Antibody Fv variants against a helix-turn-helix DNA binding domain protein

The surface that this antibody Fv covered on its target, a helix-turn-helix DNA binding domain protein, was made of helices and their adjoining loops. It mixed aliphatic and aromatic side chains with histidines, charged residues and exposed backbone. All structures and binding effects were predicted by computation, with nothing measured experimentally.

Target sequence: MHLPGTPGPTLIDIYSALTLEERDALVPHLIGDTSADWLASILRIHGHDVSATTIRTYRRSLRQEGGSSERAA

Starting Fv: VH: QVQLVQSGAEVKKPGASVKVSCKASGYTFTNSAIHWVRQAPGQGLEWMGRINPRGGTTKYAPRLQDRVTMTRDTSTSTVYMELSSLRSEDTAVYYCARWSLTGIDYWGQGTTVTVSS VL: DVVMTQSPLSLPVTLGQPASISCKSSQSHSESDARLTLNWFQQRPGQSPRRLIYWVSNRDSGVPDRFSGSGSGTDFTLKISRVEAEDVGVYYCMQYFQDLTTFGQGTRLEIK

Predicted starting complex, target first:
């Protein structure tokens, strides 16, 4: 499973440090309804400092890409 | 294979300090936090704290916050836990443990610390 | 602070019979978030703990399918469908919450 959309450098770094099993566990929660604050706390306890704002920003970018018209028009 | 190998047993007097090491191998050291958990004789497990490997940031259990210090050396893939002002109640087996995304997945062999008056 | 309460604290079981261990958290959270925080460990006599279950219900690699976890909110259960002699030991639940981690008191499983 790949990180969809256009993740920022913090999420790319975290994702690349995870095993395949961890990535499969993470991605549904990252793109789904799991609280951004909880998810940031889970990642922090695991050893990856990240803010809930970083997660919310990524989720917003997924919505914009799904509903966006062309950027290169 | 992931391994966490801890330093040997220690006997200490009350008021002294102890420093236990935990050497990690078999994975990228900076990708997972190391947590410390202790177990007094005949008792349950007590979480002591953690150290995040990348920045060296720590979080300690409130009951131990004033007496515990955790550090790491990325060049040797080693974590250290130091407990000061030892009391007889600190007699325990001290474990380091690797924290994956889903919780603790590997434990060290344990280090027995005995505090005797 | 969060307290994890296990019951029973001592669990004598006949070989081949089921066993059930309860773990209750003093802190209530949304059901989806609670699933990310609850683990079960087994500690055989003289050994380091080993993980059985992560995130409420996911068996760790190499854990027999007779072990299962369930629960939500504040109430969690570890079940062993058929107890074997090798299952003797102490079982701990663990939850982490707001950067803090808490273990239950342990449940000693014995063969009677």
């Amino acid at each position: 499973m790949h990180l969809p959309g256009t993740p920022g450098p913090t999420l790319i770094d975290i994702y690349s440090a995870l095993t395949l099993e961890e990535r499969d566990a993470l991605v549904p929660h990252l793109i789904g309804d799991t609280s951004a604050d909880w998810l940031a706390s889970i990642l922090r306890i695991h050893g990856h400092d990240v803010s809930a704002t970083t997660i919310r920003t990524y989720r917003r970018s997924l919505r914009q890409e799904g509903g966006s018209s062309e950027r290169a028009a | 294979q992931v391994q966490l190998v801890q330093s040997g047993a220690e006997v200490k007097k009350p008021g002294a300090s102890v420093k236990v090491s935990c050497k990690a191998s078999g994975y990228t050291f900076t990708n997972s936090a190391i947590h410390w958990v202790r177990q007094a004789p005949g008792q349950g497990l007590e979480w002591m704290g953690r150290i995040n490997p990348r920045g060296g940031t720590t979080k300690y259990a409130p009951r131990l916050q004033d007496r515990v210090t955790m550090t790491r050396d990325t060049s040797t893939s080693t974590v250290y836990m130091e407990l000061s002002s030892l009391r007889s109640e600190d007699t325990a087996v001290y474990y380091c443990a690797r924290w994956s995304l889903t919780g603790i997945d590997y434990w060290g062999q344990g280090t027995t610390v005995t505090v005797s008056s | 602070d969060v307290v994890m309460t296990q019951s029973p604290l001592s669990l004598p079981v006949t070989l081949g019979q089921p066993a059930s261990i309860s773990c209750k958290s003093s802190q209530s959270h949304s059901e989806s978030d609670a699933r990310l925080t609850l683990n079960w460990f087994q500690q055989r006599p003289g050994q380091s703990p080993r993980r059985l279950i992560y995130w409420v219900s996911n068996r760790d690699s190499g854990v027999p399918d007779r072990f299962s976890g369930s629960g939500s909110g504040t109430d969690f259960t570890l079940k062993i469908s058929r107890v074997e002699a090798e299952d003797v030991g102490v079982y701990y639940c663990m939850q982490y919450f707001q950067d803090l981690t808490t273990f239950g008191q342990g449940t000693r499983l014995e063969i009677k």

HC and LC mark the antibody's heavy and light chains, and residues without either prefix belong to the target. Numbering is sequential along each chain and follows no antibody scheme. Each candidate was built from, and compared with, the parent sequence, meaning the best design up to that point.

In the starting model, the heavy chain lay along target residues R44 to D49 and also reached A17, E22 and L26. The light chain covered W38, I42 and I45, with further contacts to E21, A25, H29 and R44.

HC N52T, in CDR-H2, was expected to reduce affinity. The asparagine had hydrogen-bonded to D49 and the backbone of R44 while resting against G47. No reliable pose emerged for the candidate, but the shorter, branched threonine probably could not bridge both partners.

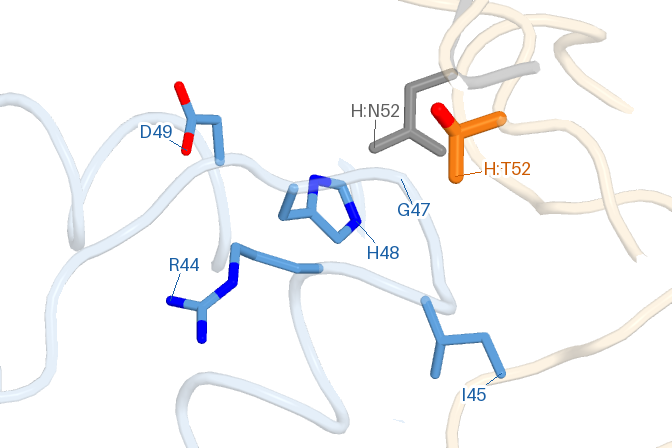
HC N52T near target R44, G47 and D49, with the old side chain in gray, the new one in orange and target residues in blue. Dashes in these pictures mark polar contacts in a single prediction; a bond that most other predictions lack is treated as absent in the text.

LC T37L, in CDR-L1, also lowered predicted affinity. Threonine had sat against W38 and I42. Leucine might seem suited to such nonpolar neighbors, but it may have been too bulky, although the complex was too uncertain to show this.

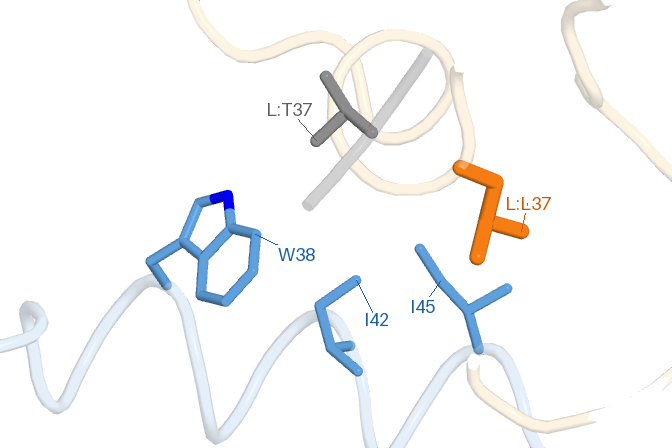
LC T37L beside target W38, I42 and I45.

With HC N31D, in CDR-H1, affinity was expected to stay about the same, and the parent sequence was kept. Both residues touched A17 and hydrogen-bonded to H48 through their own backbone, interactions that did not require a side-chain amide.

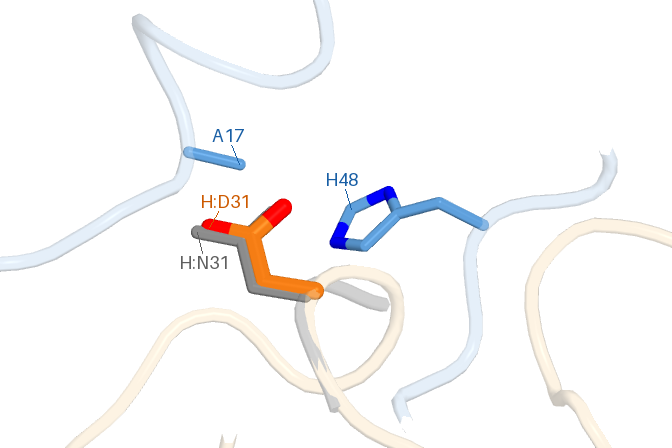
HC N31D with target A17 and H48.

The CDR-L1 pair LC D33F/L36T was predicted to weaken binding. LC D33 had leaned on W38, and LC L36 on H29 and I42. The candidate could not be placed with confidence, and the loss could not be assigned to either edit alone.

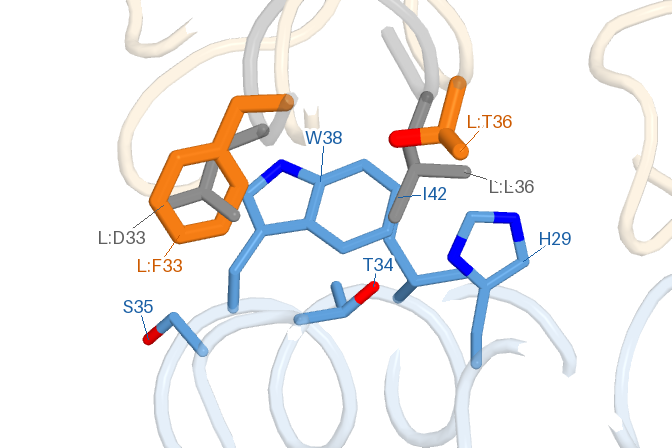
LC D33F/L36T near target H29, W38 and I42.

A large reduction in affinity was expected from LC D99F, in CDR-L3. The aspartate had formed a salt bridge with R44, which phenylalanine cannot do. Losing that charge pair was a likely cause, though the new binding geometry remained unresolved.

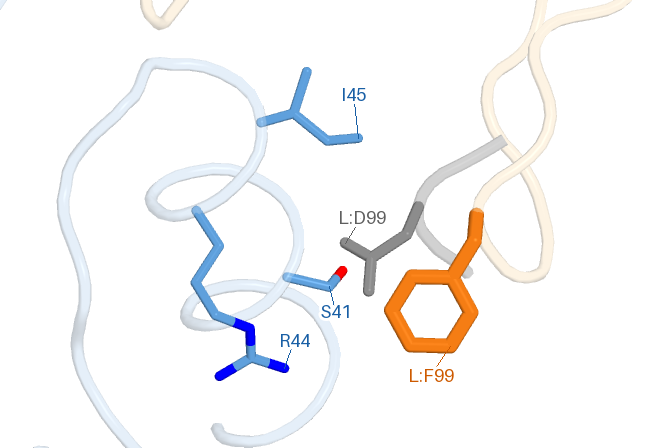
LC D99F beside target S41, R44 and I45.

Combining HC S32G with LC D99T was expected to reduce affinity. HC S32, in CDR-H1, had only grazed H46, whereas LC D99 had paired with R44. The missing charge again offered an explanation, but with two edits and no dependable pose, a more flexible glycine-containing loop could also have contributed.

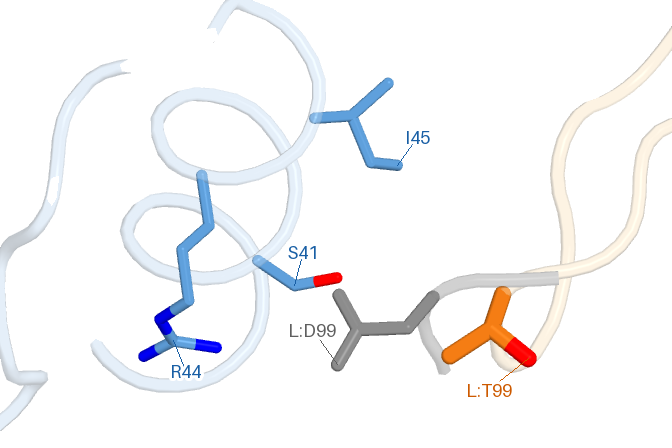
LC D99T beside target S41, R44 and I45.

Predicted affinity fell with LC T37M. No trustworthy model showed what replaced the threonine's contacts with W38 and I42. Since flexible methionine fared worse, as branched leucine had, the position appeared to prefer threonine's small size or its hydroxyl.

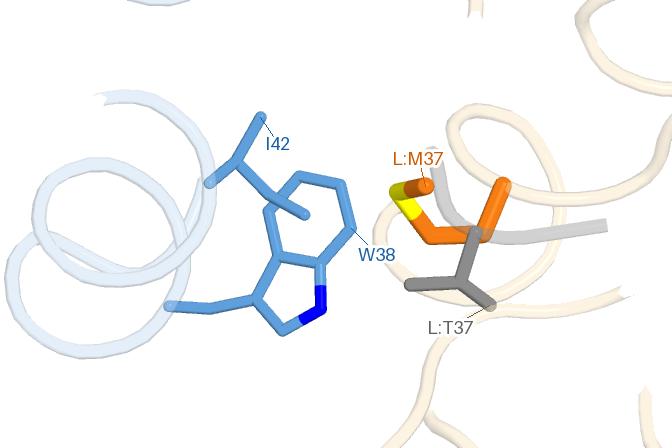
LC T37M with target W38 and I42.

The charge reversal HC R50E, in CDR-H2, was expected to reduce affinity. The arginine had made only marginal contact with R44 and I45. An acid near R44 might look attractive, yet the candidate had no convincing pose, and the old contacts did not explain the loss.

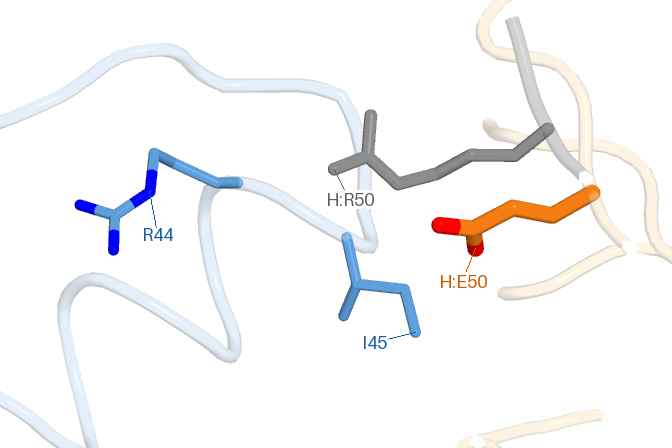
HC R50E near target R44 and I45.

HC S100R, in CDR-H3, was expected to enhance affinity, and this candidate became the parent sequence. Serine had scarcely reached E22 and H46. Arginine lay against E22, formed a salt bridge with it and hydrogen-bonded to the backbone of A17, while its own backbone bonded to H46. Its length and positive charge apparently suited this acidic spot. Elsewhere, HC T57 gained packing against D49, as did LC Y54 and LC W55 against E21, while HC L101 lost contact with L26.

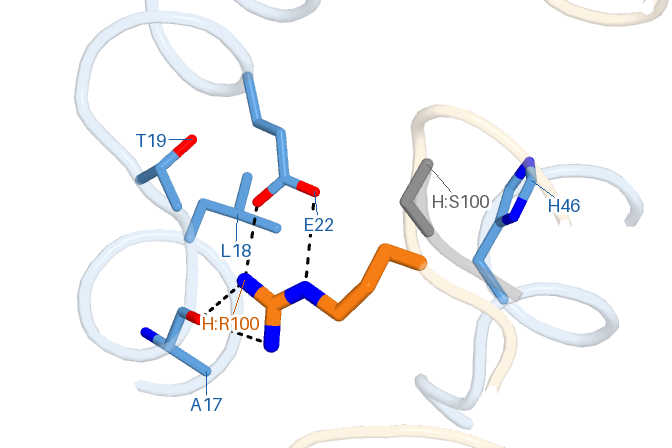
HC S100R among target A17, E22 and H46.

Replacing that arginine through HC R100W reduced predicted affinity. Tryptophan touched L18, E22, H46 and H48 and hydrogen-bonded to the backbone of E22, but gave up the arginine's salt bridge and its bond to A17. The pose shifted, and although HC R98 now paired with E22, HC H35 lost its hydrogen bond to the I45 backbone. Broader packing seemed a poor exchange for well-placed polar contacts.

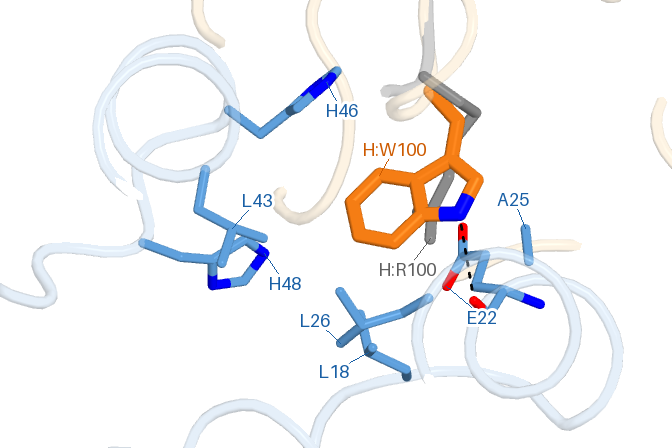
HC R100W near target L18, E22, H46 and H48, with the old binder laid onto the new pose.

HC N52L was likewise expected to reduce affinity. Leucine rested on I45 in a displaced pose, without the asparagine's bonds to R44 and D49. The hydrogen bonds from HC H35 to I45 and from HC T57 to D49 disappeared too. Together with the threonine result, this suggested that the amide helped hold the heavy chain in register.

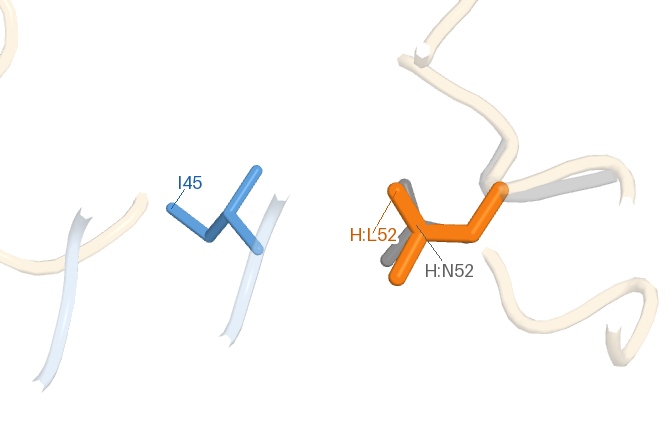
HC N52L beside target I45, with the old binder laid onto the new pose.

The conservative edit LC D33E enhanced predicted affinity and was carried forward. Aspartate and glutamate both lay against W38. The extra methylene may have allowed a better fit, but the contacts showed no clear reason for the gain.

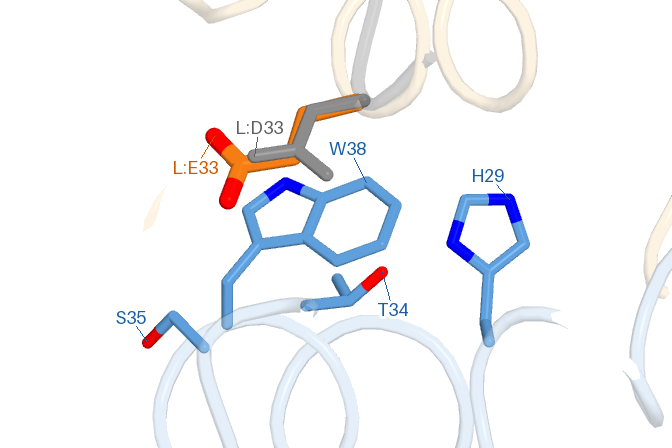
LC D33E near target H29, T34, S35 and W38.

HC R54K together with LC Y96A was expected to enhance affinity, and both entered the parent sequence. In CDR-H2, an arginine with no consistent target contact gave way to a lysine that formed a salt bridge with D13. In CDR-L3, alanine kept the tyrosine's contact with I45 but lost that with I42. HC R50 also came to rest against R44. The new charge pair, the reduced bulk or both could have helped, since neither edit was tested alone.

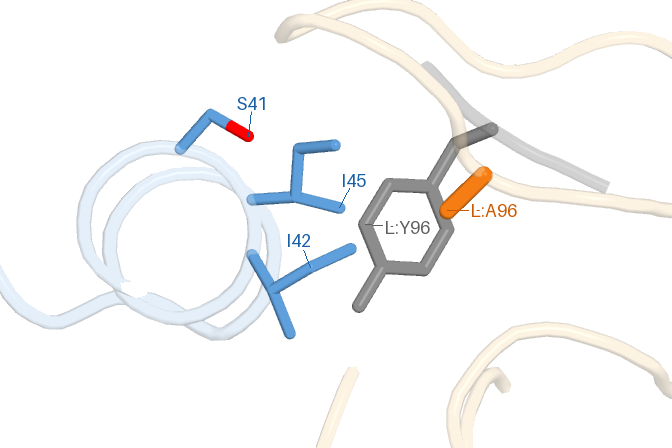
LC Y96A beside target S41, I42 and I45.

LC F97V, in CDR-L3, left expected affinity essentially unchanged and was not adopted. By this stage the phenylalanine only brushed I45, and valine did the same, so the ring seemed dispensable. New contacts from the LC S32 backbone to H29 and from LC W55 to E22 brought no net benefit.

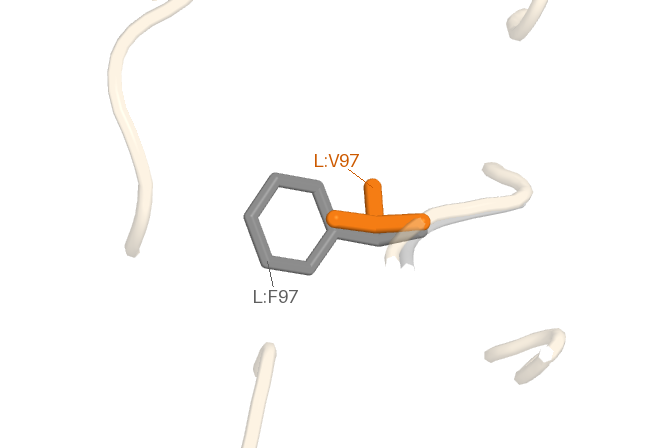
LC F97V, with no target residue close enough to be drawn.

No appreciable change in affinity was predicted for LC W55F, in CDR-L2, so tryptophan stayed. Phenylalanine retained the packing against A25 but lost that against E21. A new hydrogen bond from LC N58 to E21 may have compensated.

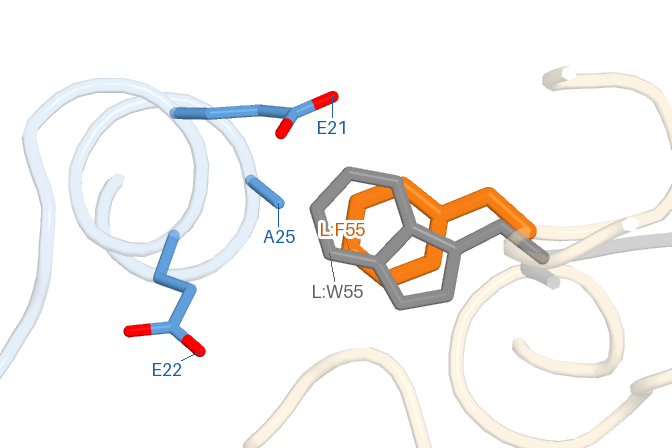
LC W55F near target E21, E22 and A25.

HC N31S/R100Y was expected to reduce affinity sharply. Serine made only glancing contacts where asparagine had rested on A17. Tyrosine still touched E22 but lacked the salt bridge and the hydrogen bonds to A17 and H46, and HC R50 lost its packing against R44. The earlier tryptophan result pointed to the missing arginine, although HC N31S may have added to the loss.

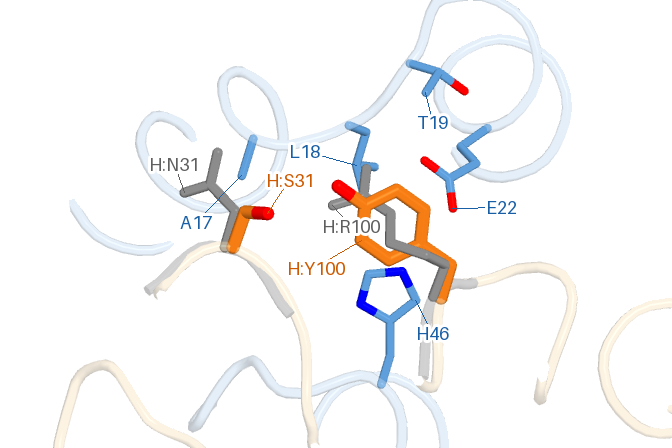
HC N31S/R100Y among target A17, E22 and H46.

HC W99S, in CDR-H3, was expected to enhance affinity greatly and was retained. Tryptophan had pressed against I45 and H46 and hydrogen-bonded to H46, whereas serine kept only a hydrogen bond to H46. The backbones of LC Q98 and LC D99 gained hydrogen bonds to S41, and HC R50 no longer crowded the like-charged R44, though HC L101 lost its backbone bond to E22. Removing the large ring plausibly let the interface settle with less repulsion and a closer approach by CDR-L3.

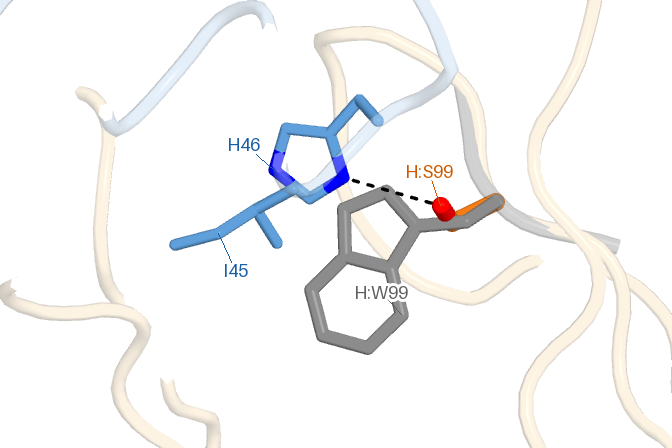
HC W99S beside target I45 and H46.

That candidate was the best overall, carrying HC R54K/W99S/S100R and LC D33E/Y96A. Its interface was modelled with confidence, and it was expected to bind far better than the starting Fv.

Final Fv: VH: QVQLVQSGAEVKKPGASVKVSCKASGYTFTNSAIHWVRQAPGQGLEWMGRINPKGGTTKYAPRLQDRVTMTRDTSTSTVYMELSSLRSEDTAVYYCARSRLTGIDYWGQGTTVTVSS VL: DVVMTQSPLSLPVTLGQPASISCKSSQSHSESEARLTLNWFQQRPGQSPRRLIYWVSNRDSGVPDRFSGSGSGTDFTLKISRVEAEDVGVYYCMQAFQDLTTFGQGTRLEIK

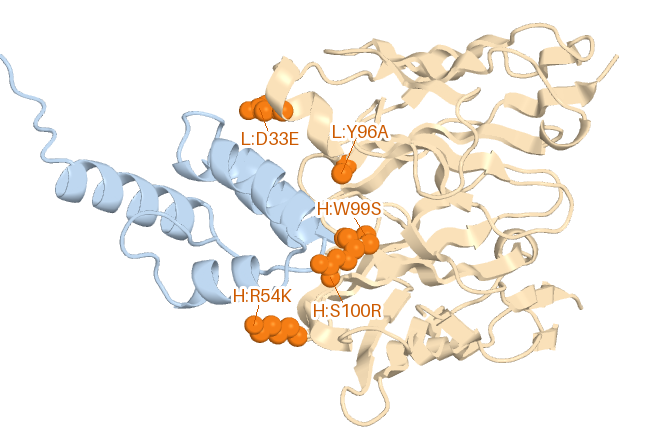
The final complex, with the target in pale blue, the binder in pale orange and side chains that differ from the start as orange spheres.

For this target, the predictions favored charged partners around a snug, hydrogen-bonded center. The best-supported choices were arginine at HC 100 for E22, aspartate at LC 99 for R44, and asparagine at HC 52 to bridge D49 and the R44 backbone. Glutamate was preferred to aspartate at LC 33, where in the final model it lay against T34 and W38 and bonded to the S35 backbone. Lysine at HC 54, facing D13, and alanine at LC 96, facing I45, were supported only as a pair. HC A33 and HC H35 held the target backbone at H46 and I45, respectively, but were never varied.

Near the target's nonpolar patch, the predictions favored small polar residues: serine at HC 99 by I45 and H46, and threonine at LC 37 by W38 and I42. They tolerated aspartate at HC 31, phenylalanine at LC 55 and valine at LC 97. They disfavored longer hydrophobic side chains at LC 37, aromatic replacements for the charges at HC 100 and LC 99, loss of the HC 52 amide, and charge reversal at HC 50.